# Substitutions in a nanobody against glutamine synthetase

The target is type-1 glutamine synthetase 1 (glnA1) from Dictyostelium discoideum.

Target sequence: PRNSLQRAIDRLKNKFGISLKGSFEEEFYLIKKGDNNNSSVASLLNSIEKLDHGTFANYHSLDCYGDILEKITNALEEQGLPIEQLLSESGSGQFEITIDYTDIMEACDRHIIVRQTINSIASYNGYIATFIPKPFDGLVGSGCHAHLSLWDTNDSNLTPDANGECGLSLVNQFFIGGLLKHSKSLTALFNTTPNSYKRLKPFYWSGCNVSWGLDNKESFIRIPSSPFSATDGCSNFEIKTIDHTSNPYLAMAGIIHAGFDGIENSIAPPPPTSLFDQSVLNNQLIPSNFEDAIQSLKENHYLCENIGNDISNAFIHVKLAENKILKELSDDDQILKLLELF

Starting nanobody, numbered sequentially along the chain: QLQLVESGGGLVQAGGSLRLSCTASYMTWTMGWFRQGPGKEREFVASISRSGGYTYYADSVKGRFTISRDNAKNTLYLQMNSLKSEDTAVYYCAASFIYYGEGRLLTSEGDYDFWGKGTRVTVSS

A model of the two together, with the target as the first chain:
């Protein structure tokens, strides 16, 4: 998969002189280990420190989790991983760490190290860190959002254009057009377990609408604004659906080849949408389950060939077999099994 | 709940010194000092990262004020030397609950989530 990503990077660079930079937003839960080894989903939920709703909830997180969070941030900084920020998220015991953006191969490598570091520090200190997309029905899911931008050979950011739609350059709009064209197939690479699709629901801000737009949390592609967007354009775009079940190298290879198709064929994205501007006539969604996503990928000979037919076939066979095993388990047993993996 | 309690304010003659303290009831990330002079808007004075390795000062206080912290005591300090009448203000302690990576500047009120009630410093001419 890492070699497949390198070939995608080289393809984009050789044809168009474009390189990709990015970072991941790493969302996860911290669960205190209990006397019972956390042997049921109910016991896992009881092991999360409960936070009151309202303005005090985020501040209480430092009282309950401060020591473990400090150990995690110290470990990442000591490894030379430049943390952009760590914050408490909406779920009880849920946090997000974002590392500074960099070239996309290094960003994927850093993603692996961040997850390994968080897991290791948590384990040494009596916690379980979990990256499961939807571990608890009553709590918010955990994503792995990717922020991406296109750069030229002079290391200038090609993504912004203050005069372009949503503050984006035309080449970046074509890249997004390609991403949206391939979004159903890309979902198989981004969301590889039955649990992933419990998070991917309309109105959960998971990004399951096949659309794009400025600050639109319901779109597959969100364009983040900044105080400087009106003057300088928007510096990056965000893919919201990715979760931690994905292989980052394979997911990013798919993204690059999809965007390449968009640029090569001048595929304009549809008009952008706002959070509440969806009509009943615009009802395109990404697949609602893995079987439909993987079927879309199987039929996408362009992505499969460019990623590598051997790699794509191996991915499809392994993930179908894993999904079959997981689907035979109860919802709770799936969570316990996934806890071993994510 | 988080409380930030400032102390050390008082009356001092121009050219003198004061040391302000701010004790936090919980662990905090970046901490800072702001001040509000008579008839003025609240303005940034200084900030310090959790590690203490990164500090930043408003131009008006550079070289005269030193920010520091003692994480074992959850206490923030501001050593104010060579005080001028322009330094007369209520000084506020502020803290962030978002960890921003080392070297990030937090110079705006909106960067901080929690505030103390302030301590008054009066510099007499």
């Amino acid at each position: 998969p890492r070699n497949s990503l390198q070939r995608a990077i080289d393809r984009l660079k050789n044809k168009f002189g474009i390189s990709l930079k990015g970072s991941f937003e790493e969302e996860f839960y911290l669960i205190k280990k209990g006397d019972n080894n956390n042997s049921s989903v109910a016991s896992l939920l009881n092991s999360i420190e409960k936070l009151d709703h309202g303005t005090f909830a985020n501040y209480h997180s430092l009282d309950c989790y401060g020591d473990i969070l400090e150990k995690i941030t110290n470990a990442l900084e000591e490894q030379g991983l430049p943390i952009e920020q760590l914050l408490s998220e909406s779920g009880s015991g849920q946090f997000e760490i974002t590392i500074d953006y960099t070239d996309i191969m290094e960003a994927c490598d850093r993603h692996i190290i961040v997850r390994q570091t968080i897991n290791s520090i948590a384990s040494y200190n009596g916690y379980i860190a979990t990256f499961i997309p939807k571990p608890f029905d009553g709590l918010v899911g955990s994503g792995c959002h990717a922020h991406l931008s296109l750069w030229d050979t002079n290391d200038s950011n090609l993504t912004p254009d203050a005069n372009g739609e949503c503050g984006l350059s035309l080449v970046n709009q074509f890249f997004i057009g390609g991403l949206l064209k391939h979004s159903k197939s890309l979902t198989a690479l981004f969301n590889t377990t039955p649990n992933s699709y419990k998070r991917l629901k309309p109105f959960y801000w998971s990004g399951c609408n096949v659309s794009w737009g400025l600050d639109n949390k319901e779109s597959f592609i969100r364009i983040p604004s900044s105080p400087f967007s009106a003057t300088d354009g928007c510096s990056n775009f965000e893919i919201k659906t990715i979760d931690h079940t994905s292989n980052p190298y394979l997911a990013m290879a798919g993204i690059i080849h999809a965007g390449f198709d968009g640029i090569e064929n001048s595929i304009a994205p549809p008009p952008p949408t706002s959070l509440f501007d969806q009509s009943v006539l615009n009802n395109q969604l990404i697949p609602s389950n893995f079987e439909d996503a993987i079927q879309s990928l199987k039929e996408n000979h362009y992505l499969c060939e460019n990623i590598g037919n051997d790699i794509s076939n191996a991915f499809i066979h392994v993930k179908l077999a894993e999904n079959k095993i997981l689907k035979e388990l109860s919802d709770d047993d799936q969570i316990l099994k996934l806890l071993e993996l994510f | 709940q988080l409380q930030l309690v400032e102390s050390g304010g008082g009356l001092v003659q121009a050219g003198g010194s004061l040391r302000l303290s701010c004790t936090a009831s919980y662990m905090t990330w970046t901490m800072g000092w702001f001040r509000q002079g008579p008839g003025k808007e609240r303005e940034f004075v200084a900030s310090i990262s959790r590690s203490g390795g990164y500090t930043y000062y408003a131009d008006s206080v550079k070289g005269r004020f030193t920010i520091s912290r003692d994480n074992a005591k959850n206490t923030l300090y501001l050593q104010m030397n060579s005080l001028k009448s322009e330094d007369t203000a209520v000084y506020y302690c502020a803290a962030s609950f978002i960890y921003y990576g080392e070297g990030r500047l937090l110079t705006s009120e909106g960067d901080y989530d929690f505030w103390g009630k302030g301590t008054r410093v009066t510099v007499s001419s």

Every structure and binding outcome here comes from computation, not experiment.

## I98A + G101Y

In the prediction, I98A + G101Y seems to hurt binding badly. In the starting design, our baseline, the binder's Ile98 rests against target Leu87, while its Gly101 forms backbone-to-backbone hydrogen bonds with target Ile83 and Glu84. The variant cannot be placed reliably on the target. Alanine offers less hydrophobic surface and tyrosine may crowd the backbone pairing, so either could be responsible.

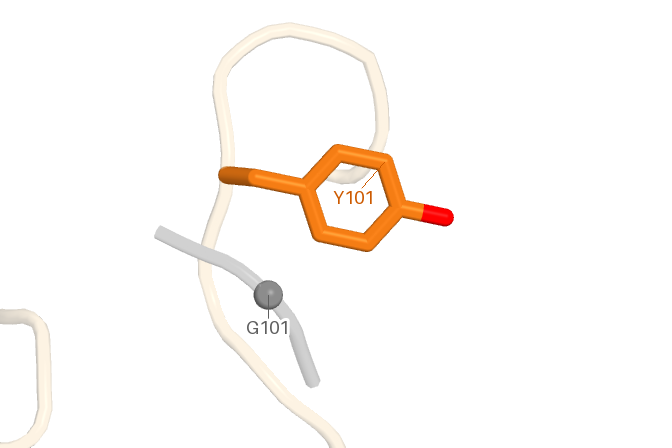
G101Y, with the old binder laid onto the new pose, the old side chain gray and the new one orange; target residues, blue elsewhere, are too distant to draw. These views use one predicted model apiece and draw its polar contacts as dashes; the text goes by what most predictions agree on, which may be fewer bonds.

## R50N + F97M

The R50N + F97M variant is predicted to bind the target about as well as the baseline. The binder's Arg50 forms a salt bridge with target Glu70, which becomes a hydrogen bond with asparagine. Methionine keeps Phe97's contacts with target Tyr59 and Leu62 and adds Asn58. Each replacement appears to do much of the old job, and neither is kept.

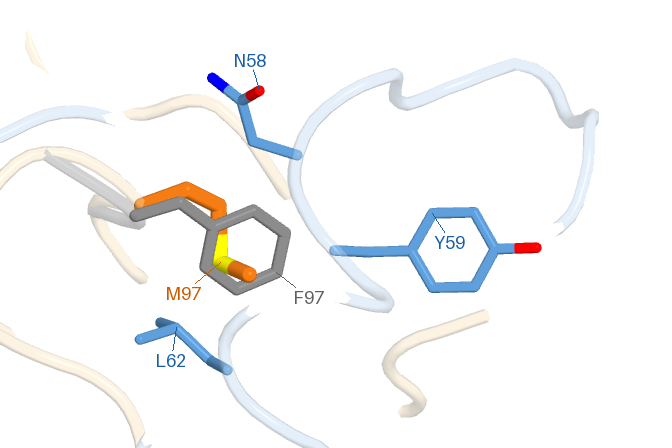
F97M beside target Asn58, Tyr59 and Leu62.

## I98V + E102G

I98V + E102G probably improves binding, according to the prediction. Valine is smaller than isoleucine but still reaches target Leu87. The binder's Glu102 only grazes target Glu77, and glycine is similarly peripheral. Removing a negative charge near another may help, as may a more flexible loop, but neither substitution is tested alone.

Elsewhere, binder Arg50 packs against target Glu70, while binder Arg104 loses its salt bridge to target Asp100. Both substitutions enter the baseline.

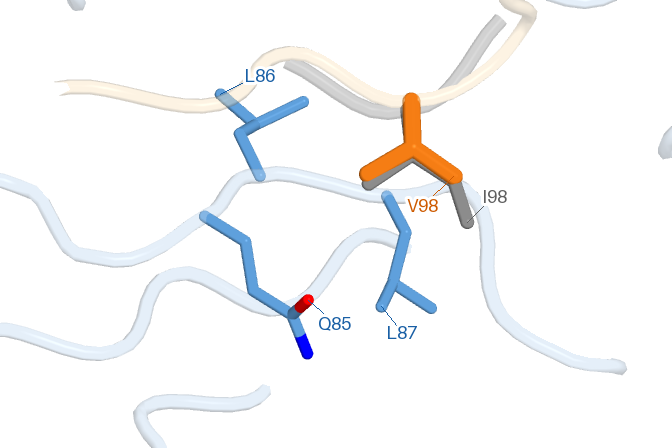
I98V beside target Gln85, Leu86 and Leu87.

## Y99F + G102E

Y99F + G102E is a large predicted loss for binding. The binder's Tyr99 nestles against target Thr73, Ile83 and Leu86, pairs its backbone with Leu86, and hydrogen-bonds to Glu77. Phenylalanine lacks the hydroxyl for that last bond, while G102E returns a negative charge near the same glutamate. No dependable bound structure emerges, and the two effects cannot be separated.

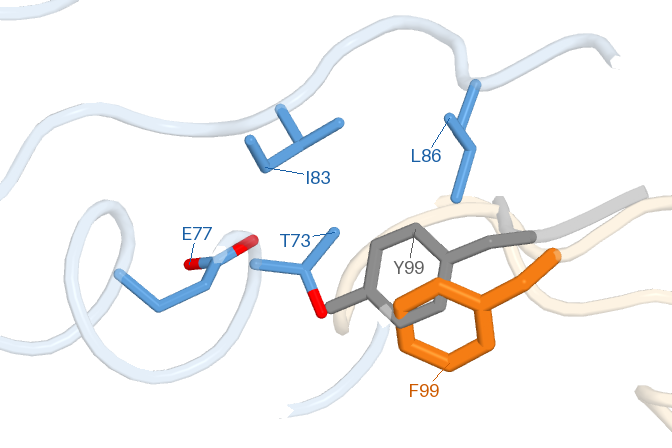
Y99F with target Thr73, Glu77, Ile83 and Leu86.

## G101S

G101S seems to hurt modelled binding severely. In the baseline, the binder's Gly101 pairs its backbone with that of target Glu84, but with serine the nanobody has no convincing placement. Since this substitution comes alone, even a small side chain appears unwelcome. The loop may need a backbone shape that glycine adopts most easily, which would also fit the variant containing G101Y.

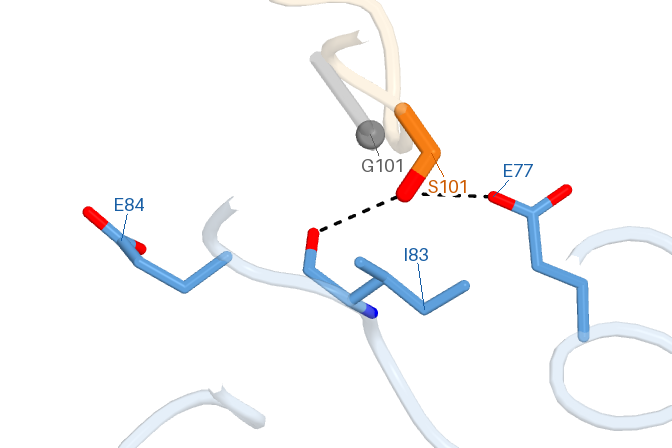
G101S near target Glu77, Ile83 and Glu84.

## R50Q + G102E

The R50Q + G102E variant is expected to bind the target far worse, and its position on the target is uncertain. Neutral glutamine cannot reproduce the salt bridge from binder Arg50 to target Glu70, and Glu102 restores a charge that previously lay near target Glu77. Yet an earlier variant tolerates asparagine at 50, and the starting design accommodates Glu102, so the contacts do not fully explain so large a drop.

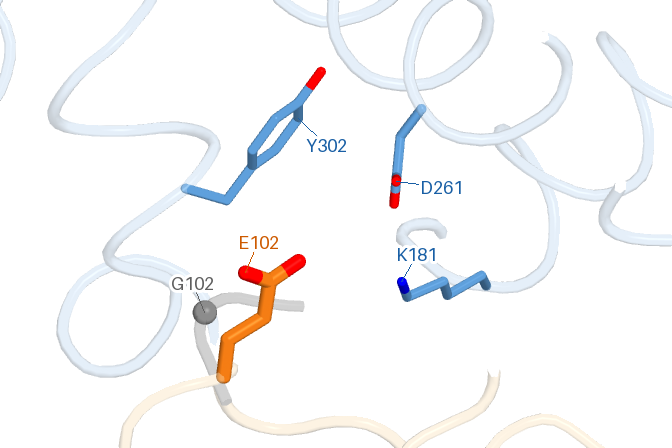
G102E, with the old binder laid onto the new pose, near target Lys181, Asp261 and Tyr302.

## G102V

G102V probably impairs binding, and the computed effect is large. The binder's Gly102 hardly meets target Glu77 and Ile83, yet valine leaves no trustworthy complex. Valine is uncharged, so repulsion cannot be the cause. Its branching next to the backbone may restrict the loop in a way that glycine and the original glutamate do not. Gly102 stays.

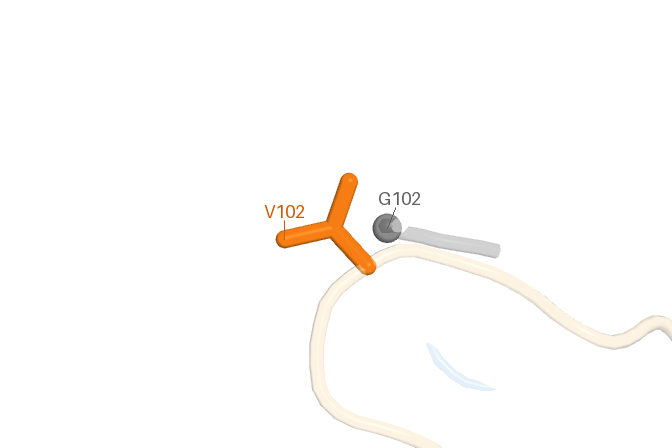
G102V, with no target residue close enough to draw.

## M27W + F97I

M27W + F97I is a predicted gain for binding. The binder's Met27 lies against target Leu62 and Gly66. Tryptophan keeps those contacts, extends onto Asp63, and adds a hydrogen bond to Asp67 and a backbone hydrogen bond to Asp63. A glycine in a helix leaves an open patch that may suit a broad ring.

Meanwhile, binder Ile97 touches target Tyr59 and Leu62, where the baseline's phenylalanine reaches only Tyr59. Either substitution could drive the gain, and both are carried forward.

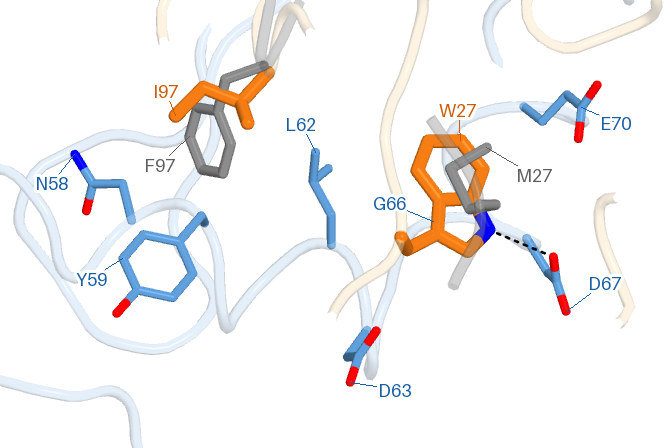
M27W + F97I with target Asn58, Tyr59, Leu62, Asp63, Gly66, Asp67 and Glu70.

## Y26S

Y26S seems not to matter for predicted binding. The binder's Tyr26 leans on target Tyr59, His60 and Asp63 and hydrogen-bonds to His60, whereas serine merely brushes His60 and Asp63. Losing all this at no clear cost suggests that the ring contributes little overall, however well connected it looks. The baseline is unchanged.

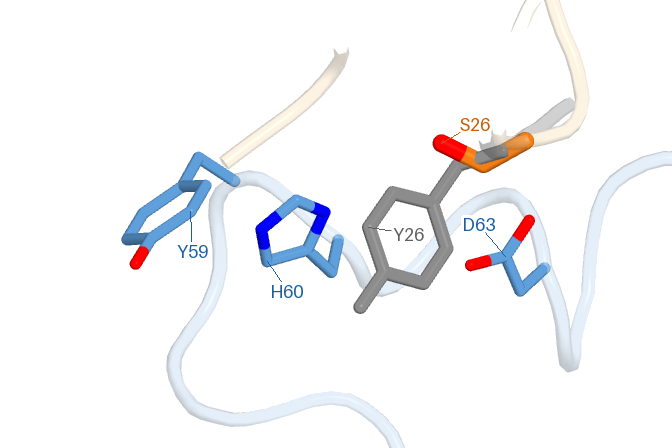
Y26S near target Tyr59, His60 and Asp63.

## S51Y

The S51Y variant is computed to bind the target worse. The binder's Ser51 scarcely reaches target Glu70, while tyrosine presses against Glu70 and Asn74. The added contacts do not explain the decline by themselves. One possibility is that the ring shields these polar residues from water without offering a hydrogen bond in return. Serine stays.

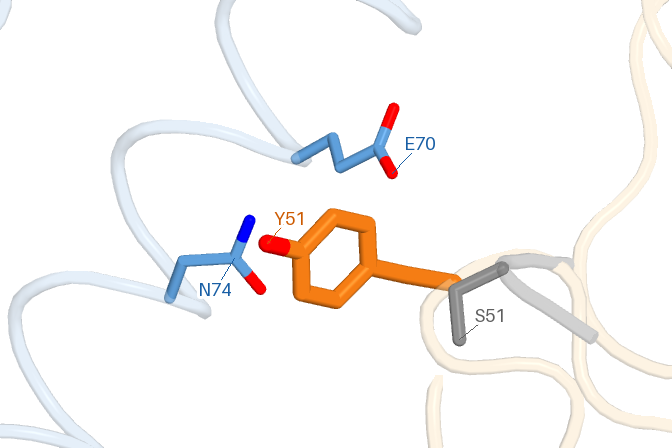
S51Y beside target Glu70 and Asn74.

## Y26G

Y26G probably improves binding, as modelled. Glycine gives up the tyrosine's packing and its hydrogen bond to target His60, retaining only glancing contact with Tyr59 and Asp63. Next door, binder Trp27 gains a backbone hydrogen bond to target Tyr59, while binder Gln1 loses its own.

Serine also removes the ring but brings no gain, so the benefit plausibly comes from glycine's backbone freedom helping Trp27 settle. Y26G joins the baseline.

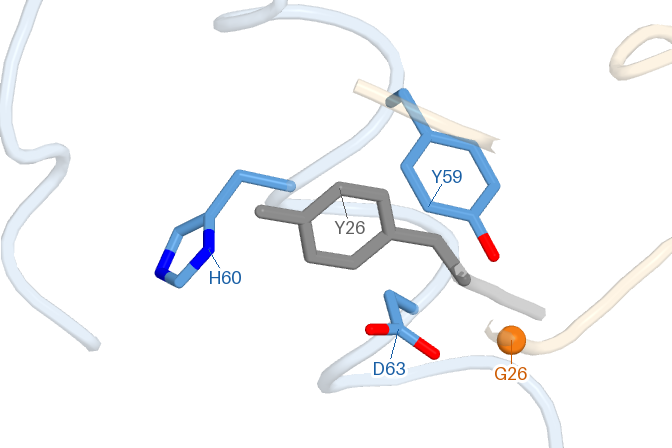
Y26G near target Tyr59, His60 and Asp63.

## G26Y + Y100H

G26Y + Y100H is a predicted loss for binding. The restored Tyr26 regains contact with target His60 and Asp63, but binder Trp27 loses its backbone hydrogen bond to target Tyr59, and binder Trp29 comes away from target Leu62. Histidine at 100 sits against target Gln85, as tyrosine does. Undoing Y26G could account for the decline, leaving histidine's own effect unknown. Neither is kept.

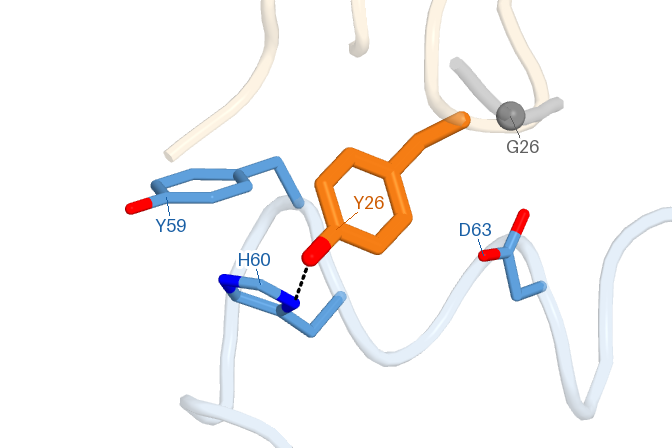
G26Y near target Tyr59, His60 and Asp63.

## I97Y + Y99L

I97Y + Y99L seems to hurt computed binding sharply. Tyrosine at binder position 97 meets target Ala57 instead of Tyr59 and Leu62. Leucine at 99 preserves the backbone pairing with target Leu86 and the packing against Thr73 and Leu86, but loses Ile83 and the hydrogen bond to Glu77. Binder Gly101 also loses its backbone bond to target Ile83. Both patches are disturbed, so the blame may be shared.

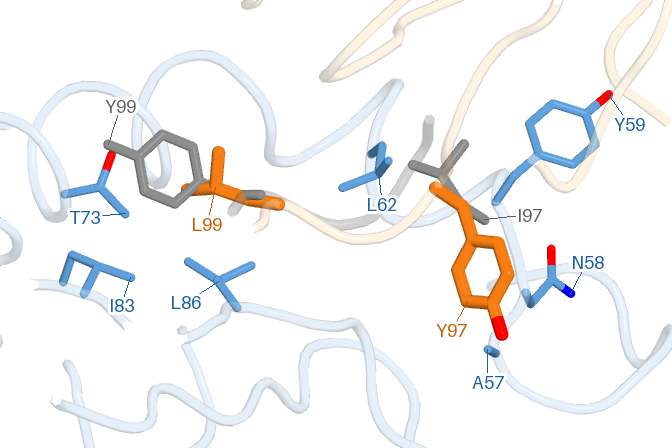
I97Y + Y99L with target Ala57, Asn58, Tyr59, Leu62, Thr73, Ile83 and Leu86.

## W27N + Y99T

The W27N + Y99T variant is predicted to bind the target far worse. In the baseline, binder Trp27 spreads across target Leu62, Gly66, Asp67 and Glu70, while binder Tyr99 spans a target helix and the neighbouring strand. Small polar side chains are unlikely to cover either surface, and no credible complex results. How much each substitution costs is unresolved.

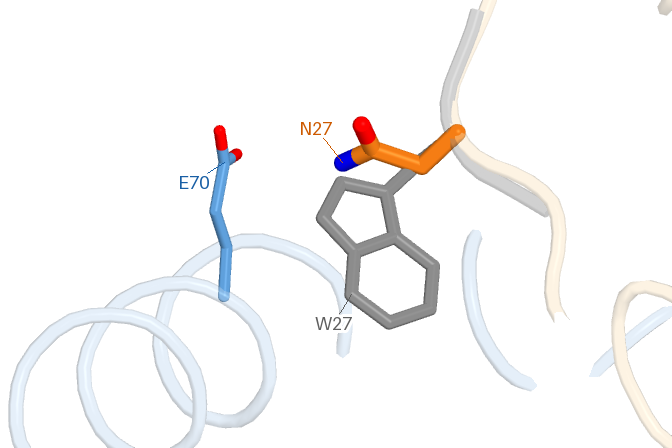
W27N, with the old binder laid onto the new pose, near target Glu70.

## The resulting design

The best design carries Y26G + M27W + F97I + I98V + E102G. It is predicted to bind far better than the start, with a confidently modelled interface.

Final sequence: QLQLVESGGGLVQAGGSLRLSCTASGWTWTMGWFRQGPGKEREFVASISRSGGYTYYADSVKGRFTISRDNAKNTLYLQMNSLKSEDTAVYYCAASIVYYGGGRLLTSEGDYDFWGKGTRVTVSS

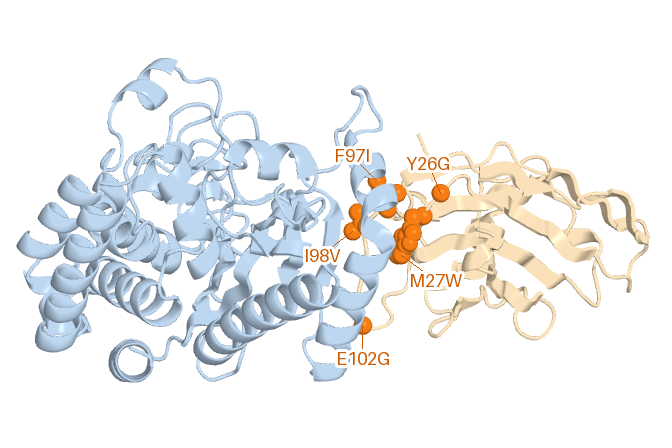
The whole complex, with the target pale blue, the binder pale orange and side chains that differ from the start as orange spheres.

## What this target wants from a binder

Along the target's helical surface, the predictions favor broad aromatic side chains at binder positions 27 and 29, where tryptophans cover Leu62, Gly66, Leu69 and Glu70. Position 97 suits a hydrophobic residue such as isoleucine against target Tyr59 and Leu62. Binder Arg50 supplies a charged partner for target Glu70, although a hydrogen bond may suffice.

Along the target's strand, they favor backbone pairing through binder Tyr99 and Gly101, with Val98 against target Leu87 and Tyr100 against target Gln85. Tyrosine at 99 offers both a ring for packing and a hydroxyl for target Glu77. Every variant replacing it fares far worse, though each also carries another substitution.

Finally, the predictions favor glycine at binder positions 26, 101 and 102. They argue against even serine at 101, valine at 102, a bulky ring at 51, and shrinking the aromatic residues at 27 and 99 together.